The binder covered a patch on a beta-lactamase hydrolase domain-containing protein from Acetobacteraceae, where the target's C-terminal helix lies beside its beta strands. Leucines, alanines and a tryptophan share this surface with several charged side chains.

Target sequence: MTGIPEFSEHYHQDEIMRNFFEKLSSDISVSSQIVAADVGAVAGAGFRSILCLSPEETKERFPNSLQIEQASFCSGLGFADIAIPQSGPIATPKLEQIKSVLTKLPSPVLIYSGSDLRAARIWAEAMAL

Starting minibinder, 72 residues: LLEFLRRLYREMLRYRRQVPGNRTAEHVIALLEVLISSIERAGGPEGLPPQGLREMMSAIMSYVRKFEREMQ

Structure prediction before any mutation:
């Protein structure tokens, strides 16, 4: 039903996803919040897994994590979701859990949270353990 | 090492004060804050896991190089 001139949306999505990720290492990149529609592009960018760092205080703010998990399975990606405080320090047992999950998920891994900066900070804290 | 990281951190904070909102600079600052405090708590860089220290240093320097390219 769509003509070739009007059907360039996949091209634009690839360019958007290239601009969302911040690479930390050969195995780890970070981003802000994604949606389920992004997961195909995440897989196309070469990621093998997604780690969601979700706020434990706000049940209503993360209705999409189940949709992202489902989309990840459909795209052949590993998926994990670890609850973290919305703000403030992360307890050592939680950081150990994050470090452990990162060793188990197929790499490269995309870690997302409410912001890429928070995801990057938490990654560094886990690496220091 | 710690003195080098502290000098870089202060330099990045001066930049942020003048030019707020640069995302690359914010990543350098965030990673430095974590690494510096981790080294201080461990009593030196030898108190950190060697692979973790190497990865954090690599990430910091990669962002510094990206930052320098952006400033050209």
């Amino acid at each position: 039903m769509t003509g070739i001139p009007e059907f360039s949306e996949h091209y634009h999505q690839d360019e958007i996803m290239r601009n969302f990720f911040e690479k930390l290492s050969s195995d780890i990149s970070v981003s802000s919040q994604i949606v389920a529609a992004d997961v195909g592009a995440v897989a196309g960018a070469g990621f093998r897994s997604i780690l969601c760092l979700s706020p434990e205080e706000t049940k209503e703010r993360f209705p999409n994590s189940l949709q992202i998990e489902q989309a990840s399975f459909c795209s052949g990606l590993g998926f994990a979701d670890i609850a973290i405080p919305q703000s403030g320090p992360i307890a050592t047992p939680k950081l150990e859990q994050i470090k452990s999950v990162l060793t188990k998920l197929p790499s490269p891994v995309l870690i997302y949270s409410g912001s890429d900066l928070r995801a990057a900070r938490i990654w560094a804290e886990a690496m220091a353990l | 090492l710690l003195e080098f990281l502290r000098r870089l951190y202060r330099e990045m904070l001066r930049y942020r004060r003048q030019v707020p909102g640069n995302r690359t600079a914010e990543h350098v600052i965030a990673l430095l804050e974590v690494l510096i405090s981790s080294i201080e708590r461990a009593g030196g860089p030898e108190g950190l896991p060697p692979q973790g220290l190497r990865e954090m240093m690599s990430a910091i320097m990669s962002y510094v190089r990206k930052f320098e390219r952006e400033m050209q």

All structures and binding outcomes here were computed, and none was measured.

Binder helix 2 lay along the target helix from D116 to E125, the following loop reached target A128 and L129, and binder helix 3 spanned target W123 and the strand residues E22 to L24. Each trial mutated the incumbent, meaning the best design up to that point.

## Trial 1: R23N+L48A+E55Q

What R23N+L48A+E55Q did, basically, was cut predicted binding sharply. Binder R23, on helix 2, had formed a salt bridge with target D116, which the shorter, neutral asparagine hardly reached. Loop residue 48 lost its faint contact with target A128, while Q55 still rested on target W123. Other contacts shifted too, with binder L31 coming off that tryptophan. The lost salt bridge was a likely contributor, though R23N was never tested alone.

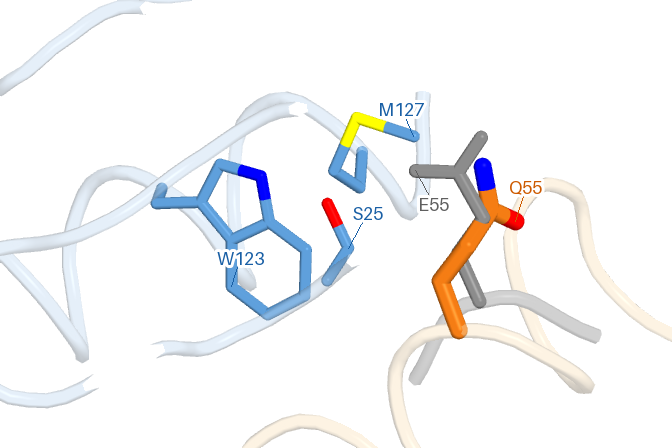
E55Q beside target S25, W123 and M127, with the old side chain in gray, the new one in orange and target residues in blue. In every panel, a dashed line is a polar contact in that particular model; the text follows the consensus of the predictions, so the two can differ.

## Trial 2: R23H+E33Q+K66Y

What happened to predicted binding with R23H+E33Q+K66Y was that it fell steeply. The original side chains had made the binder's salt bridges, to target D116, R121 and E22 respectively. With largely neutral replacements, the binder could not be placed reliably on the target, which suggested that charge pairing had helped to position it.

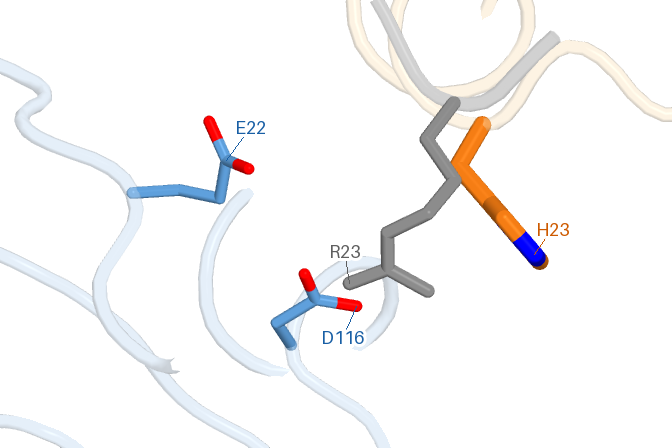
R23H near target E22 and D116, with the variant overlaid on the incumbent's pose.

## Trial 3: E26D+E33K+M56I

With E26D+E33K+M56I in place, the binder was predicted to bind far worse. No dependable complex emerged, leaving only the old contacts as clues. Binder E26 had leaned on target L117, and binder M56 had nestled among target W123, A124, M127 and A128, where a branched isoleucine might fit less easily than flexible methionine. E33K also put a positive charge opposite target R121, presumably turning attraction into repulsion.

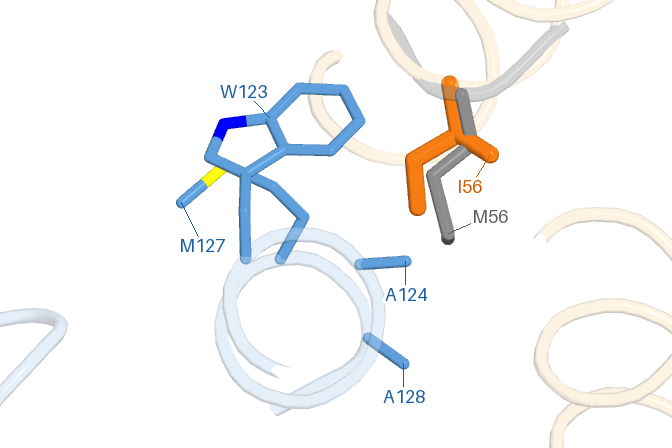
M56I superimposed on the incumbent's pose, with target W123, A124, M127 and A128.

## Trial 4: E26W+E33Q+K66R

The binder received E26W+E33Q+K66R, and the computed outcome was a large decline. Despite its size, binder W26 only grazed target L117. Binder Q33 hydrogen-bonded to target R121 but lacked the charge for a salt bridge. Binder R66 preserved the ion pair with target E22, although binder Y63 stopped packing against that glutamate. Any of these changes could have contributed.

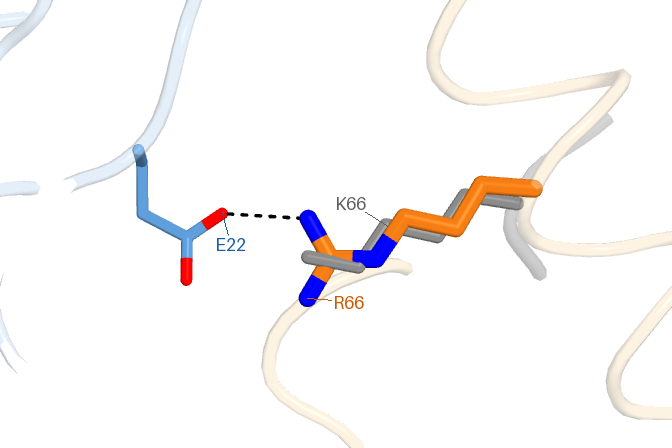
K66R shown with target E22.

## Trial 5: Y15F

Swapping in Y15F left predicted binding about as good as before. This helix 1 position made no lasting contact with the target as either tyrosine or phenylalanine, so the hydroxyl apparently mattered little. The starting design remained the incumbent.

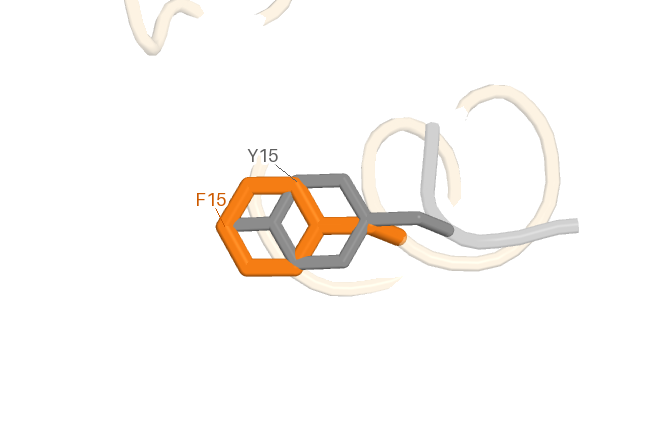
Y15F, with no target residue near enough to be drawn.

## Trial 6: E55D

What E55D did, essentially, was leave modelled binding where it was. On helix 3, aspartate lay against target W123 as glutamate had. The contact seemed to tolerate a shorter side chain of the same charge, but the mutation was not carried forward.

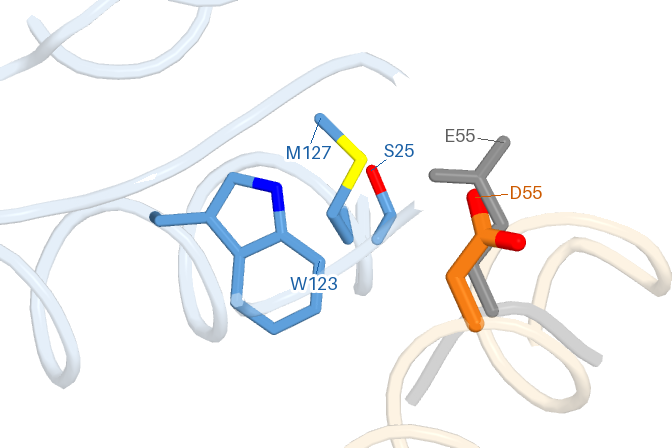
E55D alongside target S25, W123 and M127.

## Trial 7: L31P+E33M+Y63N

With L31P+E33M+Y63N, predicted binding went down a long way, and the binder's position became uncertain. Binder L31 had touched target W123, and a proline there probably distorted helix 2. Methionine could not replace the charge facing target R121. Asparagine also removed the ring of binder Y63, a residue that had packed against target E22 and L24 and hydrogen-bonded to E22 and the K23 backbone.

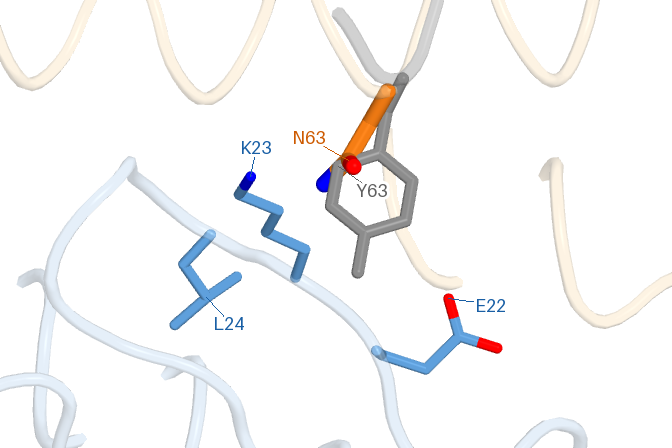
Y63N overlaid on the incumbent's pose, next to target E22, K23 and L24.

## Trial 8: L48T+E55I+Y63V

Carrying L48T+E55I+Y63V, the binder was expected to bind much more weakly. There was no trustworthy bound structure to inspect. Binder L48 had only brushed target A128, and binder E55 had lain on target W123. Valine at binder position 63 may have been too short to cover the target strand, but its effect could not be separated from those of the other mutations.

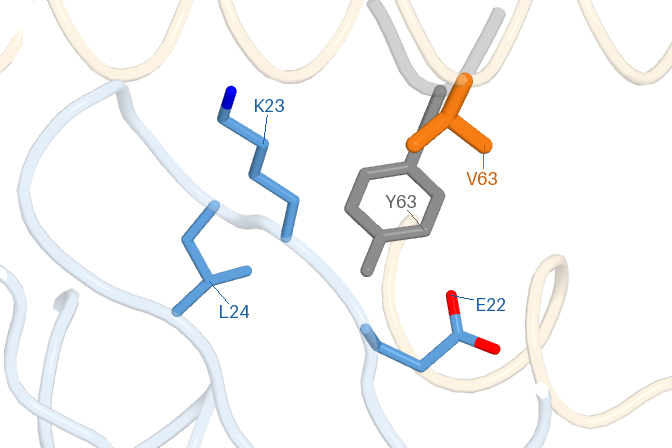
Y63V placed on the incumbent's pose, with target E22, K23 and L24.

## Trial 9: E33A

A single change was made, E33A, and the result was a large drop in predicted binding. The salt bridge from helix 2 to target R121 disappeared, and alanine made no persistent contact in its place. This isolated the value of binder E33, most likely its charge and reach. It also offered a partial explanation for trials 2, 3, 4 and 7, which had all replaced that glutamate.

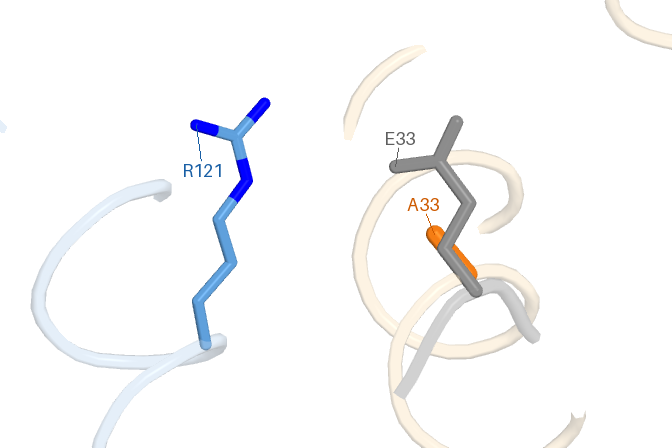
E33A opposite target R121.

## Trial 10: H27V+A30W+A59V

Introducing H27V+A30W+A59V made the design a far weaker predicted binder, with no well-defined placement. Binder H27 had contacted target E22 and L117, binder A30 had just reached target L117 and R121, and binder A59 had sat against target L24 and W123. Enlarging both alanines may have crowded the interface, while valine may have offered less surface than the histidine ring.

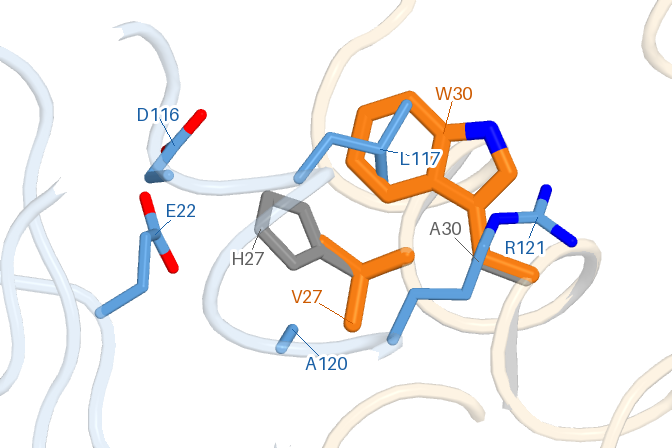
H27V and A30W overlaid on the incumbent's pose, among target E22, D116, L117, A120 and R121.

## Trial 11: K66Y

What K66Y did on its own was reduce predicted binding severely. The lysine on helix 3 had paired with target E22, and with tyrosine there the complex could no longer be modelled with confidence. The simplest reading was that this acidic spot needed a positive partner, although the bulky ring may also have interfered.

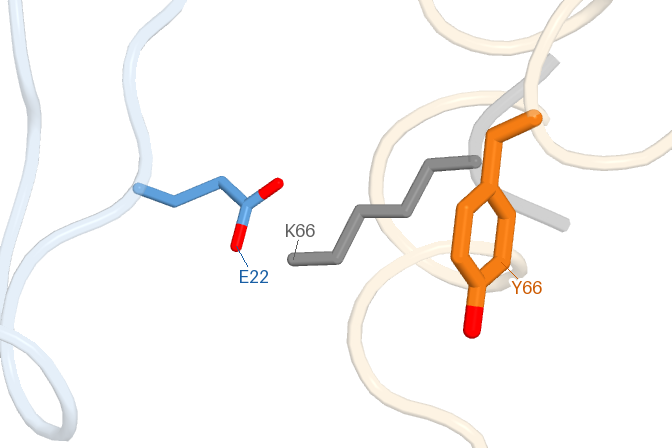
K66Y beside target E22.

## Trial 12: V34E

What happened with V34E was that computed binding plunged. Binder V34, on helix 2, had fitted against target R121, A124 and E125, whereas the variant found no convincing binding position. Having an arginine nearby was evidently not enough for glutamate, perhaps because its charge would have been partly buried and close to the like charge of target E125.

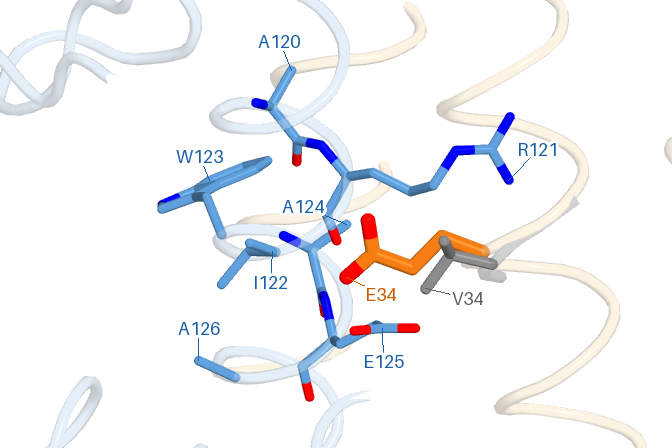
V34E superimposed on the incumbent's pose, along target residues A120 through A126.

## Trial 13: Y15F+Q18E+Y63F

With Y15F+Q18E+Y63F in place, the binder was predicted to bind better, and it became the incumbent. Neither helix 1 position held a steady target contact before or after. Binder F63 kept its ring against target E22 and L24 while giving up the hydrogen bonds to E22 and the K23 backbone, so those bonds appeared dispensable here. The contacts did not explain the gain. Y15F alone had changed little, which pointed toward Q18E, Y63F or the combination.

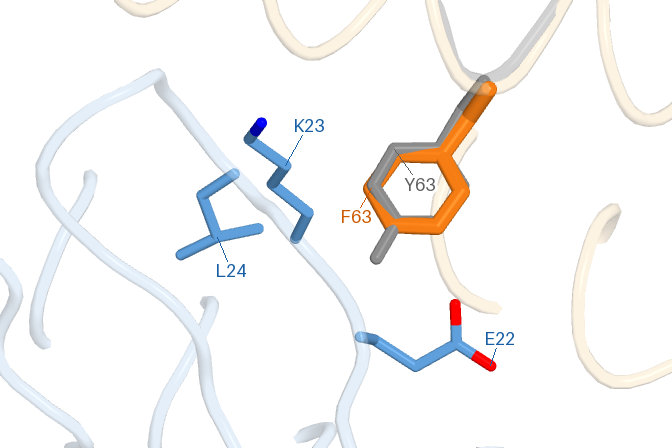
Y63F against target E22, K23 and L24.

## Trial 14: L31V+E33F+A59E

The new incumbent was given L31V+E33F+A59E, and the predicted outcome was a steep decline, with no reliable bound arrangement. Binder L31 had been packing against target A120 and W123, which valine might not reach. E33F removed the partner of target R121 again, and A59E put a charge where a methyl group had met hydrophobic target L24 and W123.

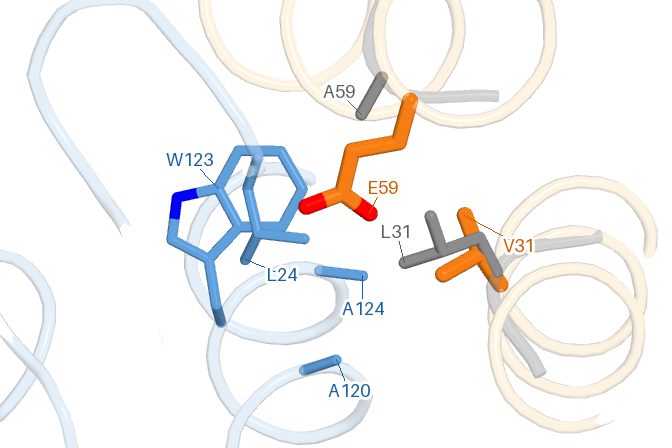
L31V and A59E overlaid on the incumbent's pose, with target L24, A120, W123 and A124.

## Trial 15: H27F

Swapping in H27F produced a stronger predicted binder, which took over as the incumbent. Histidine on helix 2 had packed against target E22 and L117 and, in the trial 13 design, hydrogen-bonded to target D116. Phenylalanine gave up that bond but packed against all of those residues, plus target V30 and A120. The larger, nonpolar ring probably filled the space between the target's strands and helix more completely, outweighing the lost polar contact.

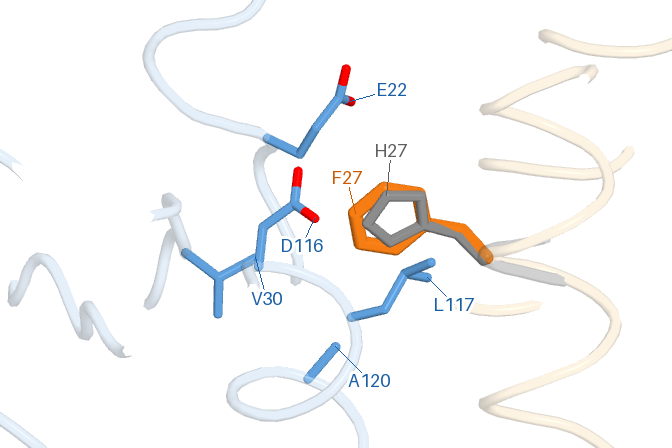
H27F among target E22, V30, D116, L117 and A120.

## Trial 16: F27Y+P49W+A59Y

What F27Y+P49W+A59Y did was lower predicted binding greatly. Binder Y27 kept the ring's contacts and added a hydrogen bond to target D116. In the binder loop, W49 traded proline's packing on target A128 and L129 for K99 and M127, plus a backbone hydrogen bond with L129. Binder Y59 kept target L24 and hydrogen-bonded to E22 but lost W123.

Meanwhile, binder L31 shifted from target A120 to A124, and binder F63 came away from target E22 and L24, possibly displaced by Y59 one helical turn away. The new hydrogen bonds apparently did not repay the disturbed packing.

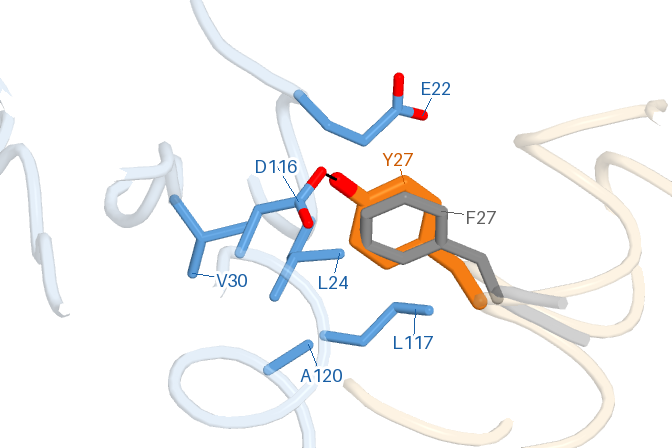
F27Y with target E22, L24, V30, D116, L117 and A120.

## What this target wanted

The best design came from trial 15. It carried Y15F+Q18E+H27F+Y63F and was predicted to bind far better than the start, with a confidently modelled interface.

Final sequence: LLEFLRRLYREMLRFRREVPGNRTAEFVIALLEVLISSIERAGGPEGLPPQGLREMMSAIMSFVRKFEREMQ

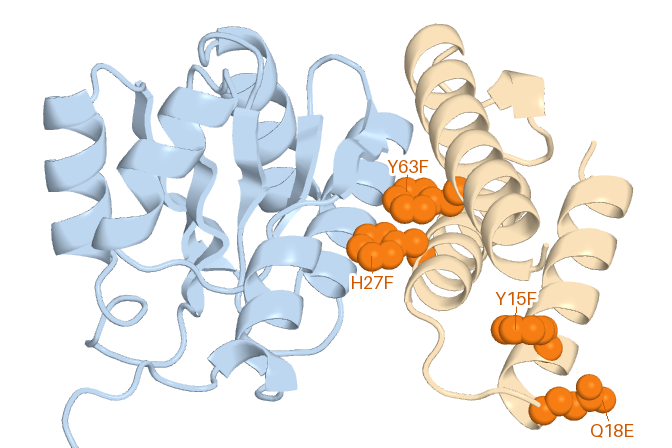
The whole final complex, with the target in pale blue, the binder in pale orange and side chains that differ from the start as orange spheres.

The predictions favored a nonpolar core framed by complementary charges. Phenylalanine at binder position 27, bridging the target's helix and strands, was the one improvement traced to a single mutation. Binder L31, V34 and M56 covered the target helix, P49 met its end, and A59 and an aromatic ring at 63 covered target L24. Around them, binder E33 paired with target R121 and binder K66 with target E22, both supported by single mutations. The case for binder R23 opposite target D116 rested on combined mutations only.

The predictions disfavored removing those charges or putting an acid at binder position 34. Less certainly, they argued against enlarging A59, dropping the ring at 63 or placing proline in helix 2. Overall, they favored keeping the salt bridges and fitting hydrophobic side chains closely over adding hydrogen bonds at the expense of packing.